# Reading the interface of a minibinder against MraZ

The starting design is a 66-residue minibinder whose two helices lie against the transcriptional regulator MraZ. The second helix supplies most of the contacts, and the first sits alongside it.

Target sequence: MFLGEYRAKLDSKGRVCFPAPLRRQDDSEVRGSYVLKRGAFGKHLVIYTSEEFYRQVELVKAQVNRYSKEGDAFIREFYKNTEEQVLDPSDRLLLSKRNLEFLGGGSEVVFLGRGDSLEIWSAAEYDRAQMDPEAYAALTEKMLGDAKGMEG

Starting design: MEGLSKEEKIQVYAKMFPAIAKFFDESLAALKKAGASEDEIAKKRYATQLIYDDLQDEFINFLRKN

Computed backbone of the complex, before any changes:
Amino acid sequence: MFLGEYRAKLDSKGRVCFPAPLRRQDDSEVRGSYVLKRGAFGKHLVIYTSEEFYRQVELVKAQVNRYSKEGDAFIREFYKNTEEQVLDPSDRLLLSKRNLEFLGGGSEVVFLGRGDSLEIWSAAEYDRAQMDPEAYAALTEKMLGDAKGMEG
Amino acid sequence: MEGLSKEEKIQVYAKMFPAIAKFFDESLAALKKAGASEDEIAKKRYATQLIYDDLQDEFINFLRKN
């Protein structure tokens, strides 16, 4: 269970110290092994422990119909642009050049715990993007309404 | 979602992901045509991502419990 918001600086080689509080929240058998994914619509990375990622893979494979249009689309997006990484002996996470470009640059990132996963954002993008709860609620209601309308 | 079978619920969840993607693409295009600032675009992107992430979490939890 990953909780909290932490800022960290990238070094010149694209490495960032994995926040100690989040490191302590990793209870997987092989600690320090992660799968990085690109966020679907944002300029952020979603990070799972390797254990949690492969657990979710098995759930999806067992239950989502890959022969339906919607199921196939979900499965493709779920696996897209993944990258495995292991923390170095100094607990630093390496961000590949492609993932650094995806984040949009800058020398500071935000780690955000999301429960079964965590996220990395560039600090500038994260700070620019913050939305108040009322705006979020209104958008959520609209998008759920549109999704139901597409069913009918 | 009451009254739907497990398979029907899975289809509802799966349909929501492309609907969100389509909505985001259309909204972003409209903002860009209207000359929206990078801040406005970033806020829209973030809001859409929060909804997508919440929906994916709900879906994974549904699969985990059922």

All structures and binding effects here come from computation, not from measurement. Each variant is made from the running best, initially the starting design, and compared with it.

## 1. Y46Q

Problem: Is Y46Q predicted to strengthen the binder's hold on the target?

Solution: No, predicted binding gets weaker. Tyr46, in the second helix, rests against the target's Trp121, Ala129 and Gln130, whereas the glutamine variant cannot be placed reliably. This patch probably needs the broad aromatic surface.

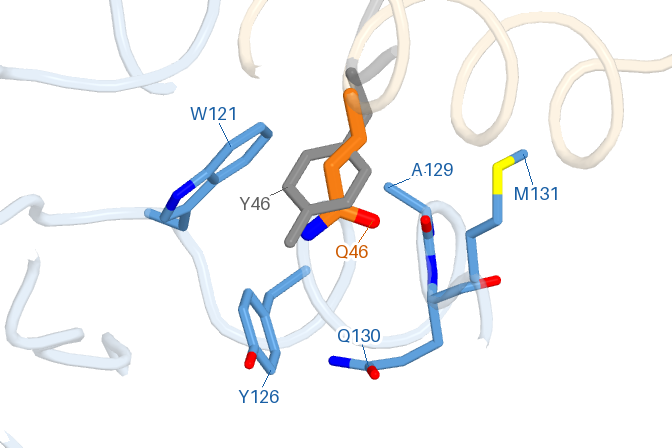
Y46Q is shown near target Trp121, Ala129 and Gln130, with the old side chain gray, the new one orange and target residues blue. Dashes in these pictures mark polar contacts in a single prediction; only those that persist from model to model count as bonds in the text.

## 2. Q49Y

Problem: Determine whether Q49Y retains, exceeds or falls short of the running best's predicted binding.

Solution: It retains it and is not kept. Gln49, in the second helix, hydrogen-bonds to the backbone of target Ala40, Phe41 and Gly42. Tyrosine instead lies against target His44, Glu119 and Trp121 and hydrogen-bonds to Glu119, apparently an even trade.

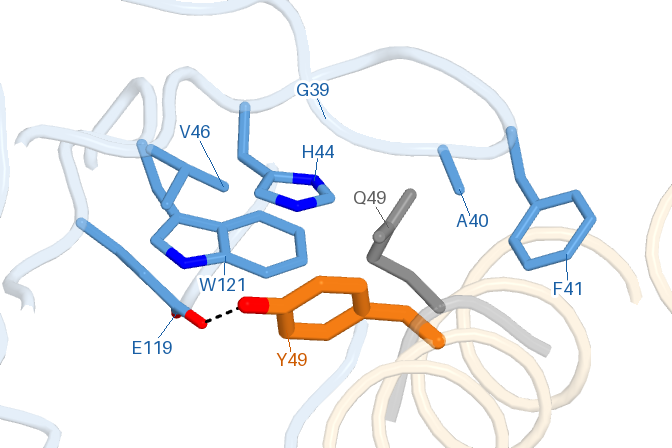
Q49Y is shown with target Ala40, Phe41, His44, Glu119 and Trp121.

## 3. K44L

Problem: If the K44L variant were built, would it be expected to outbind the running best?

Solution: Most likely, and by a wide margin, so it becomes the running best. Direct contacts do not explain this: Lys44, in the second helix, only grazes target Leu139, and leucine finds no consistent partner. Leucine may stabilize the helix or remove a charge from nonpolar surroundings. Among other shifts, binder Arg45 gains a hydrogen bond to the backbone of target Phe41.

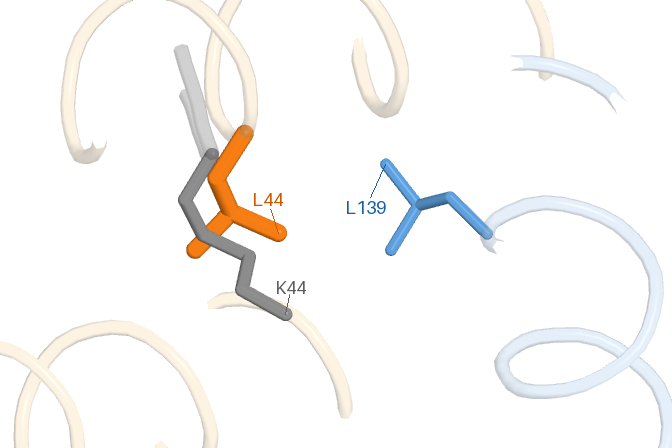
K44L is shown beside target Leu139.

## 4. A14N

Problem: Give a verdict on A14N: is predicted binding tighter, looser or the same?

Solution: Much looser. Ala14, in the first helix, touches target Glu70, and with asparagine no dependable binding arrangement emerges. A polar amide may be poorly accommodated near the target's hydrophobic Val64 and Phe74.

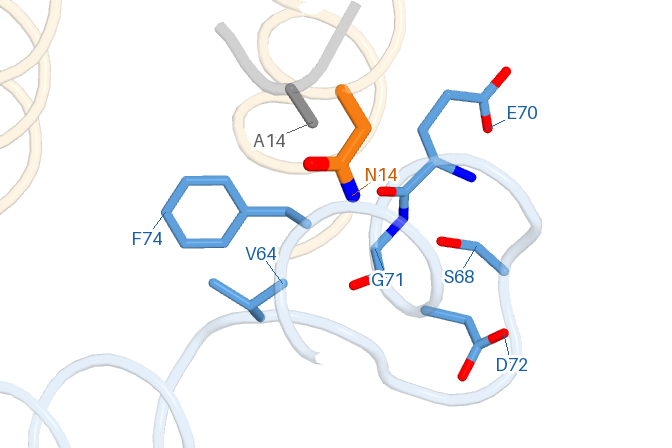
A14N is overlaid on the earlier design's pose, near target Val64, Glu70 and Phe74.

## 5. A14L

Problem: Does A14L strengthen the binder's modelled grip on the target?

Solution: Yes, it strengthens predicted binding and joins K44L in the running best. Leucine keeps alanine's contact with target Glu70 and also reaches Val64 and Phe74. It probably fills hydrophobic space that a methyl group leaves empty.

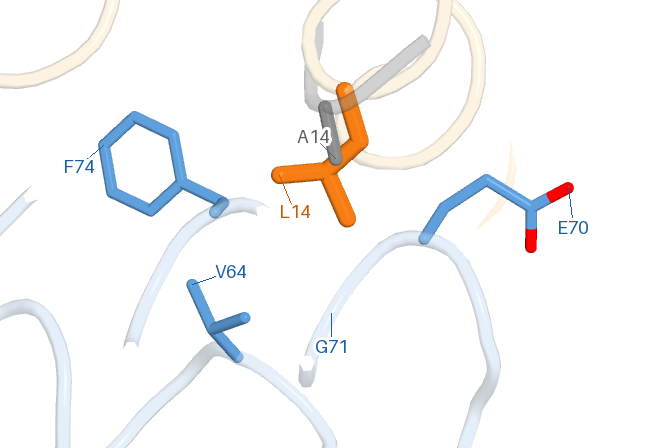
A14L is shown with target Val64, Glu70, Gly71 and Phe74.

## 6. Y52Q

Problem: Does Y52Q match, exceed or fall short of the running best's computed binding?

Solution: It falls far short. Tyr52, in the second helix, covers Ala40 and Phe41 in a target loop, while glutamine meets only Phe41. Binder Ile20 also loses touch with Phe41, suggesting that the tyrosine ring supports the packing around this loop.

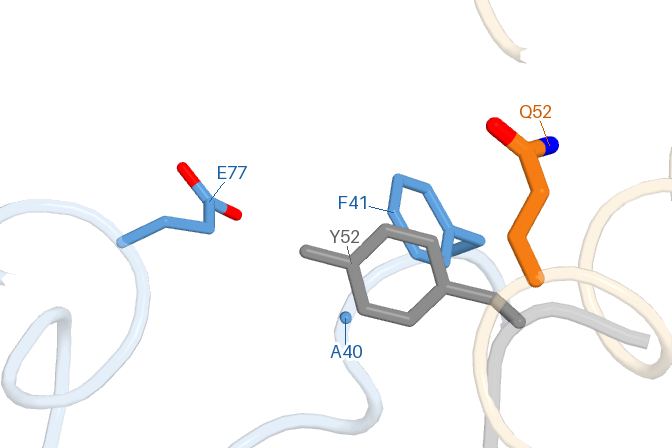
Y52Q is shown with target Ala40, Phe41 and Glu77.

## 7. L63V

Problem: Assuming L63V were made, would it be predicted to bind better than the running best?

Solution: Probably not; it would fall short. Binder Leu63, near the end of the second helix, nestles against target Leu59, Val60 and Gln63, with a backbone hydrogen bond to the last. Valine keeps only the packing against Gln63 and seems too short to reach the hydrophobic pair.

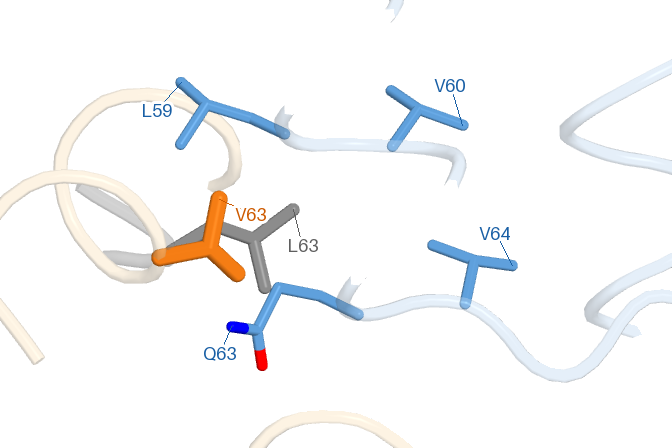
L63V is shown with target Leu59, Val60, Gln63 and Val64.

## 8. T48A

Problem: What is the verdict on T48A: tighter, looser or unchanged predicted binding?

Solution: About the same, so threonine stays. Thr48, in the second helix, touches target Phe41 and Met143, and alanine keeps only Phe41. Binder Phe24 picks up a contact with Met143, which may help offset the loss.

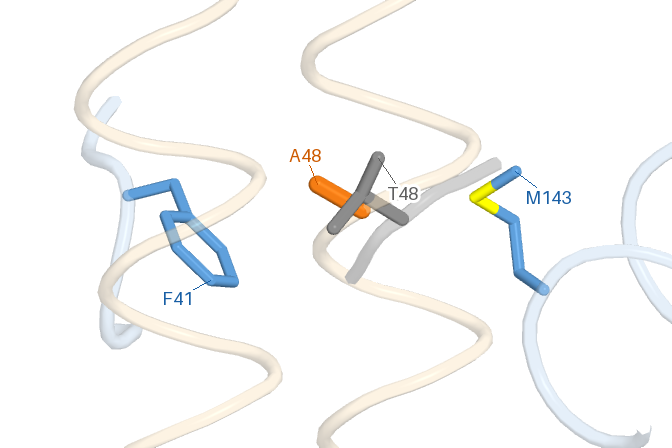
T48A is shown with target Phe41 and Met143.

## 9. T48F

Problem: Is T48F expected to strengthen the hold on the target?

Solution: No, computed binding weakens. Despite its size, phenylalanine loses threonine's contact with target Met143 and merely brushes Phe41. Several first-helix contacts also disappear, so the ring may be too bulky for this space.

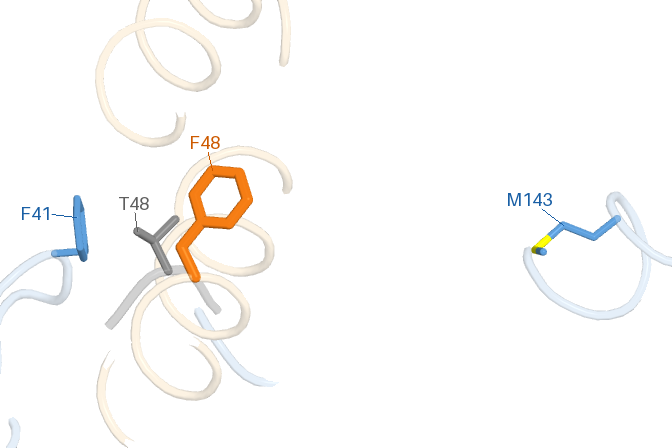
T48F is shown with target Phe41 and Met143.

## 10. R64T

Problem: Determine whether R64T retains, exceeds or falls short of the running best's modelled binding.

Solution: It falls far short. Arg64, at the end of the second helix, forms salt bridges with target Glu52 and Asp116 and leans on Leu59. The threonine variant has no trustworthy placement, plausibly because a short, neutral side chain offers neither reach nor charge pairing.

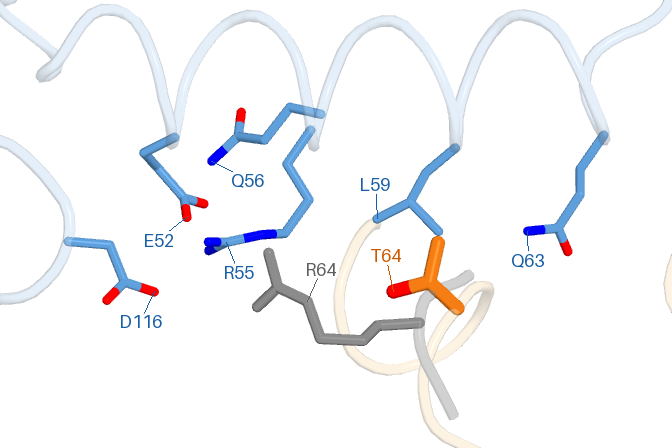
R64T is overlaid on the earlier design's pose, near target Glu52, Leu59 and Asp116.

## 11. F24W

Problem: If built, would F24W be expected to beat the running best at binding?

Solution: Probably not; they would be about even, and phenylalanine stays. Either ring at this first-helix position contacts target Phe41, and nothing shifts elsewhere. Tryptophan's extra surface appears to go unused.

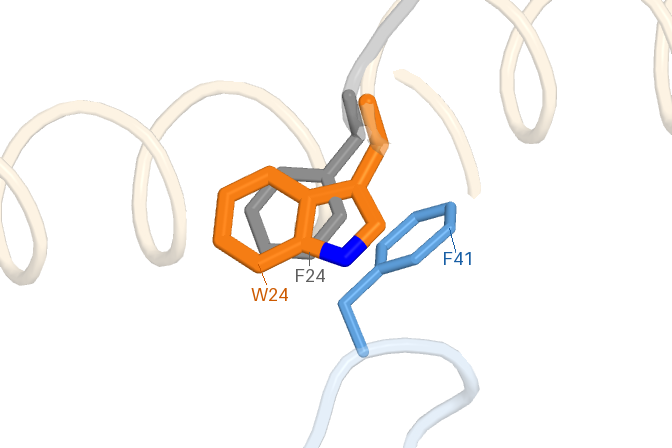
F24W is shown beside target Phe41.

## 12. E7Y

Problem: Give a verdict on E7Y: is computed binding tighter, looser or the same?

Solution: Much looser. Glu7, early in the first helix, only skims target Gln63, yet the tyrosine variant cannot be positioned with confidence. So slight a contact does not explain so large a loss.

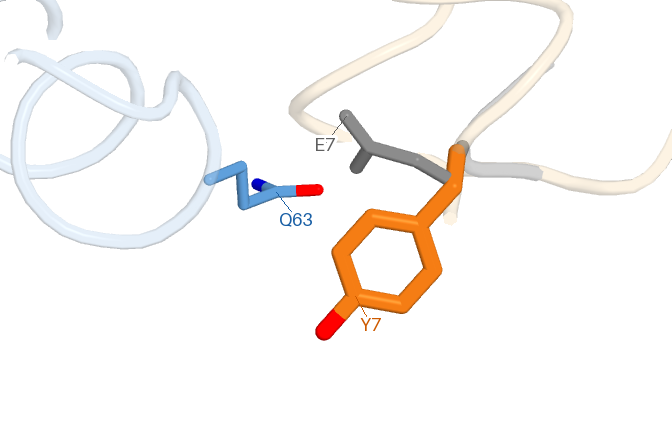
E7Y is overlaid on the earlier design's pose, beside target Gln63.

## 13. L63Q

Problem: Does L63Q strengthen the binder's predicted hold?

Solution: No, predicted binding gets far weaker. Leucine sits against target Leu59, Val60 and Gln63, whereas glutamine leaves the binder's placement uncertain. Taken with L63V, this suggests that the site needs both reach and nonpolar character.

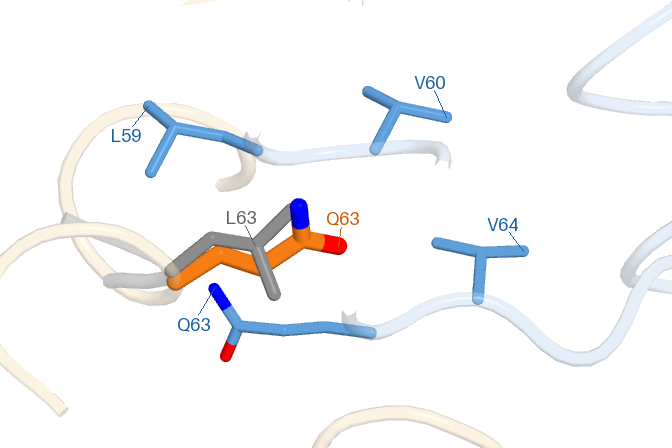
L63Q is overlaid on the earlier design's pose, near target Leu59, Val60 and Gln63.

## 14. R64E

Problem: Is R64E predicted to retain, exceed or fall short of the running best's binding?

Solution: It retains it, and arginine stays. Glutamate gives up the salt bridges to target Glu52 and Asp116, but forms one with Arg55 and still touches Leu59. With both charges available on the target, a long side chain of either sign can apparently find a partner, as threonine cannot.

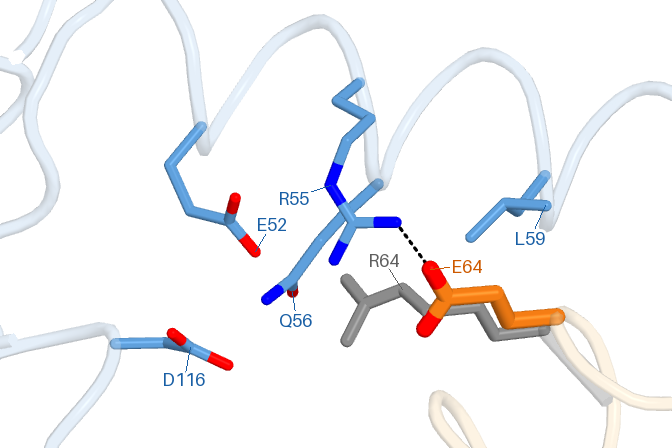
R64E is shown with target Glu52, Arg55, Leu59 and Asp116.

## 15. I20V

Problem: Assuming I20V were built, should we expect it to outbind the running best?

Solution: Probably not; the two come out level, and isoleucine stays. Ile20, in the first helix, contacts target Phe41 and Leu144, while the shorter valine hardly reaches Phe41. Those contacts seem to contribute little.

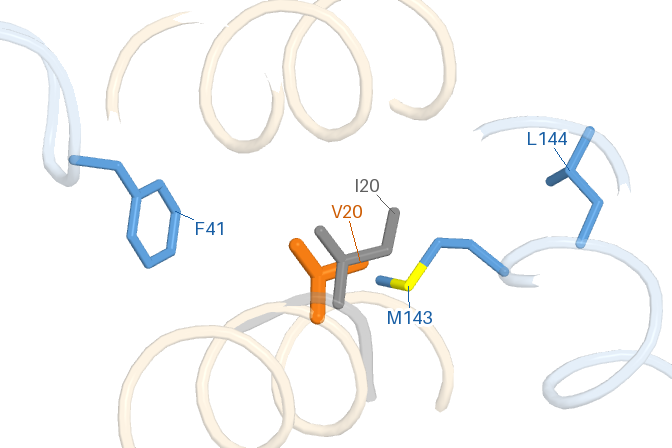
I20V is shown with target Phe41, Met143 and Leu144.

## 16. D39Q

Problem: What is the verdict on D39Q: tighter, looser or unchanged modelled binding?

Solution: About the same, so the mutation is not kept. At the start of the second helix, aspartate and glutamine both rest against target Arg128. The negative charge appears dispensable here.

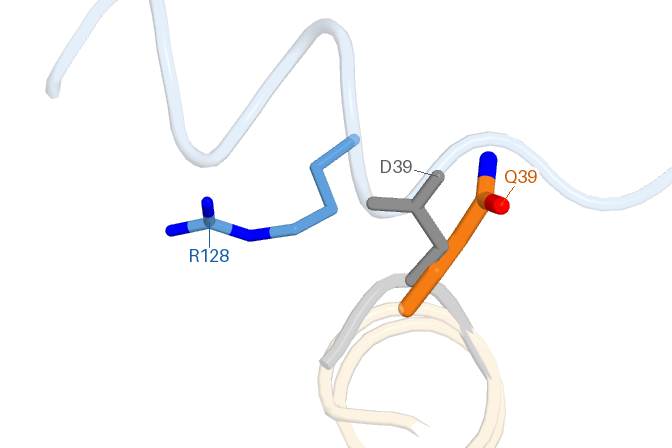
D39Q is shown beside target Arg128.

## 17. F23G

Problem: Is F23G predicted to strengthen the binder's grip?

Solution: Yes, predicted binding strengthens, and the mutation is carried forward. Phe23, in the first helix, lies against target Leu139, Lys142 and Met143, while glycine just grazes Met143. Elsewhere, some contacts are lost, but binder Ser27 gains a hydrogen bond to target Lys142, and binder Gln49 gains one to the backbone of target Gly42. Removing the ring may let the binder settle more favorably, although glycine usually costs helix stability.

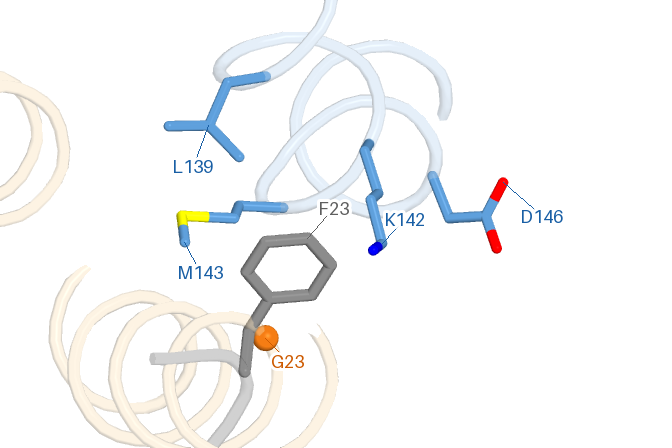
F23G is shown with target Leu139, Lys142, Met143 and Asp146.

## The final design

The best design overall combines K44L, A14L and F23G. Its predicted binding is far better than the starting design's, and its interface is modelled with confidence. In this complex, binder Leu44 does contact target Leu139.

Final sequence: MEGLSKEEKIQVYLKMFPAIAKGFDESLAALKKAGASEDEIAKLRYATQLIYDDLQDEFINFLRKN

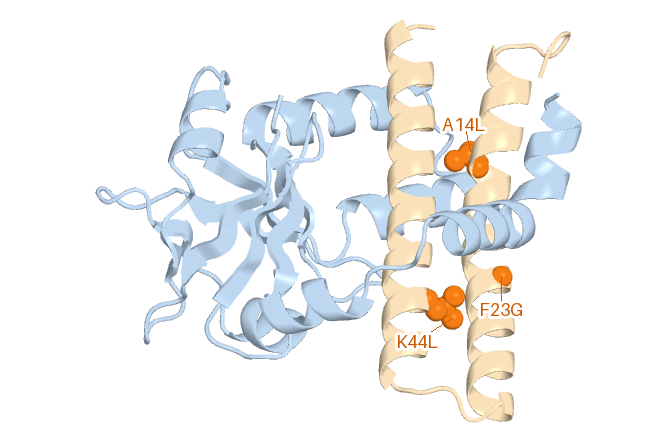
The final complex is shown with the target pale blue, the binder pale orange and the side chains that differ from the start as orange spheres.

## What this target wants from a binder

The predictions favor aromatic side chains at binder positions 46 and 52, facing target Trp121 and Phe41, and leucines at 14 and 63, covering the hydrophobic surface formed by target Leu59, Val60, Val64 and Phe74. Binder position 64 suits a long, charged residue of either sign. Leucine is preferred to lysine at 44, and glycine to phenylalanine at 23, although direct contacts account for neither preference. Positions 20, 24, 39 and 49 tolerate the alternatives tried, and position 48 accepts a small side chain.

The predictions argue against polar amides at binder positions 14, 46, 52 and 63, short replacements at 63 and 64, a bulky ring at 48, and tyrosine in place of Glu7.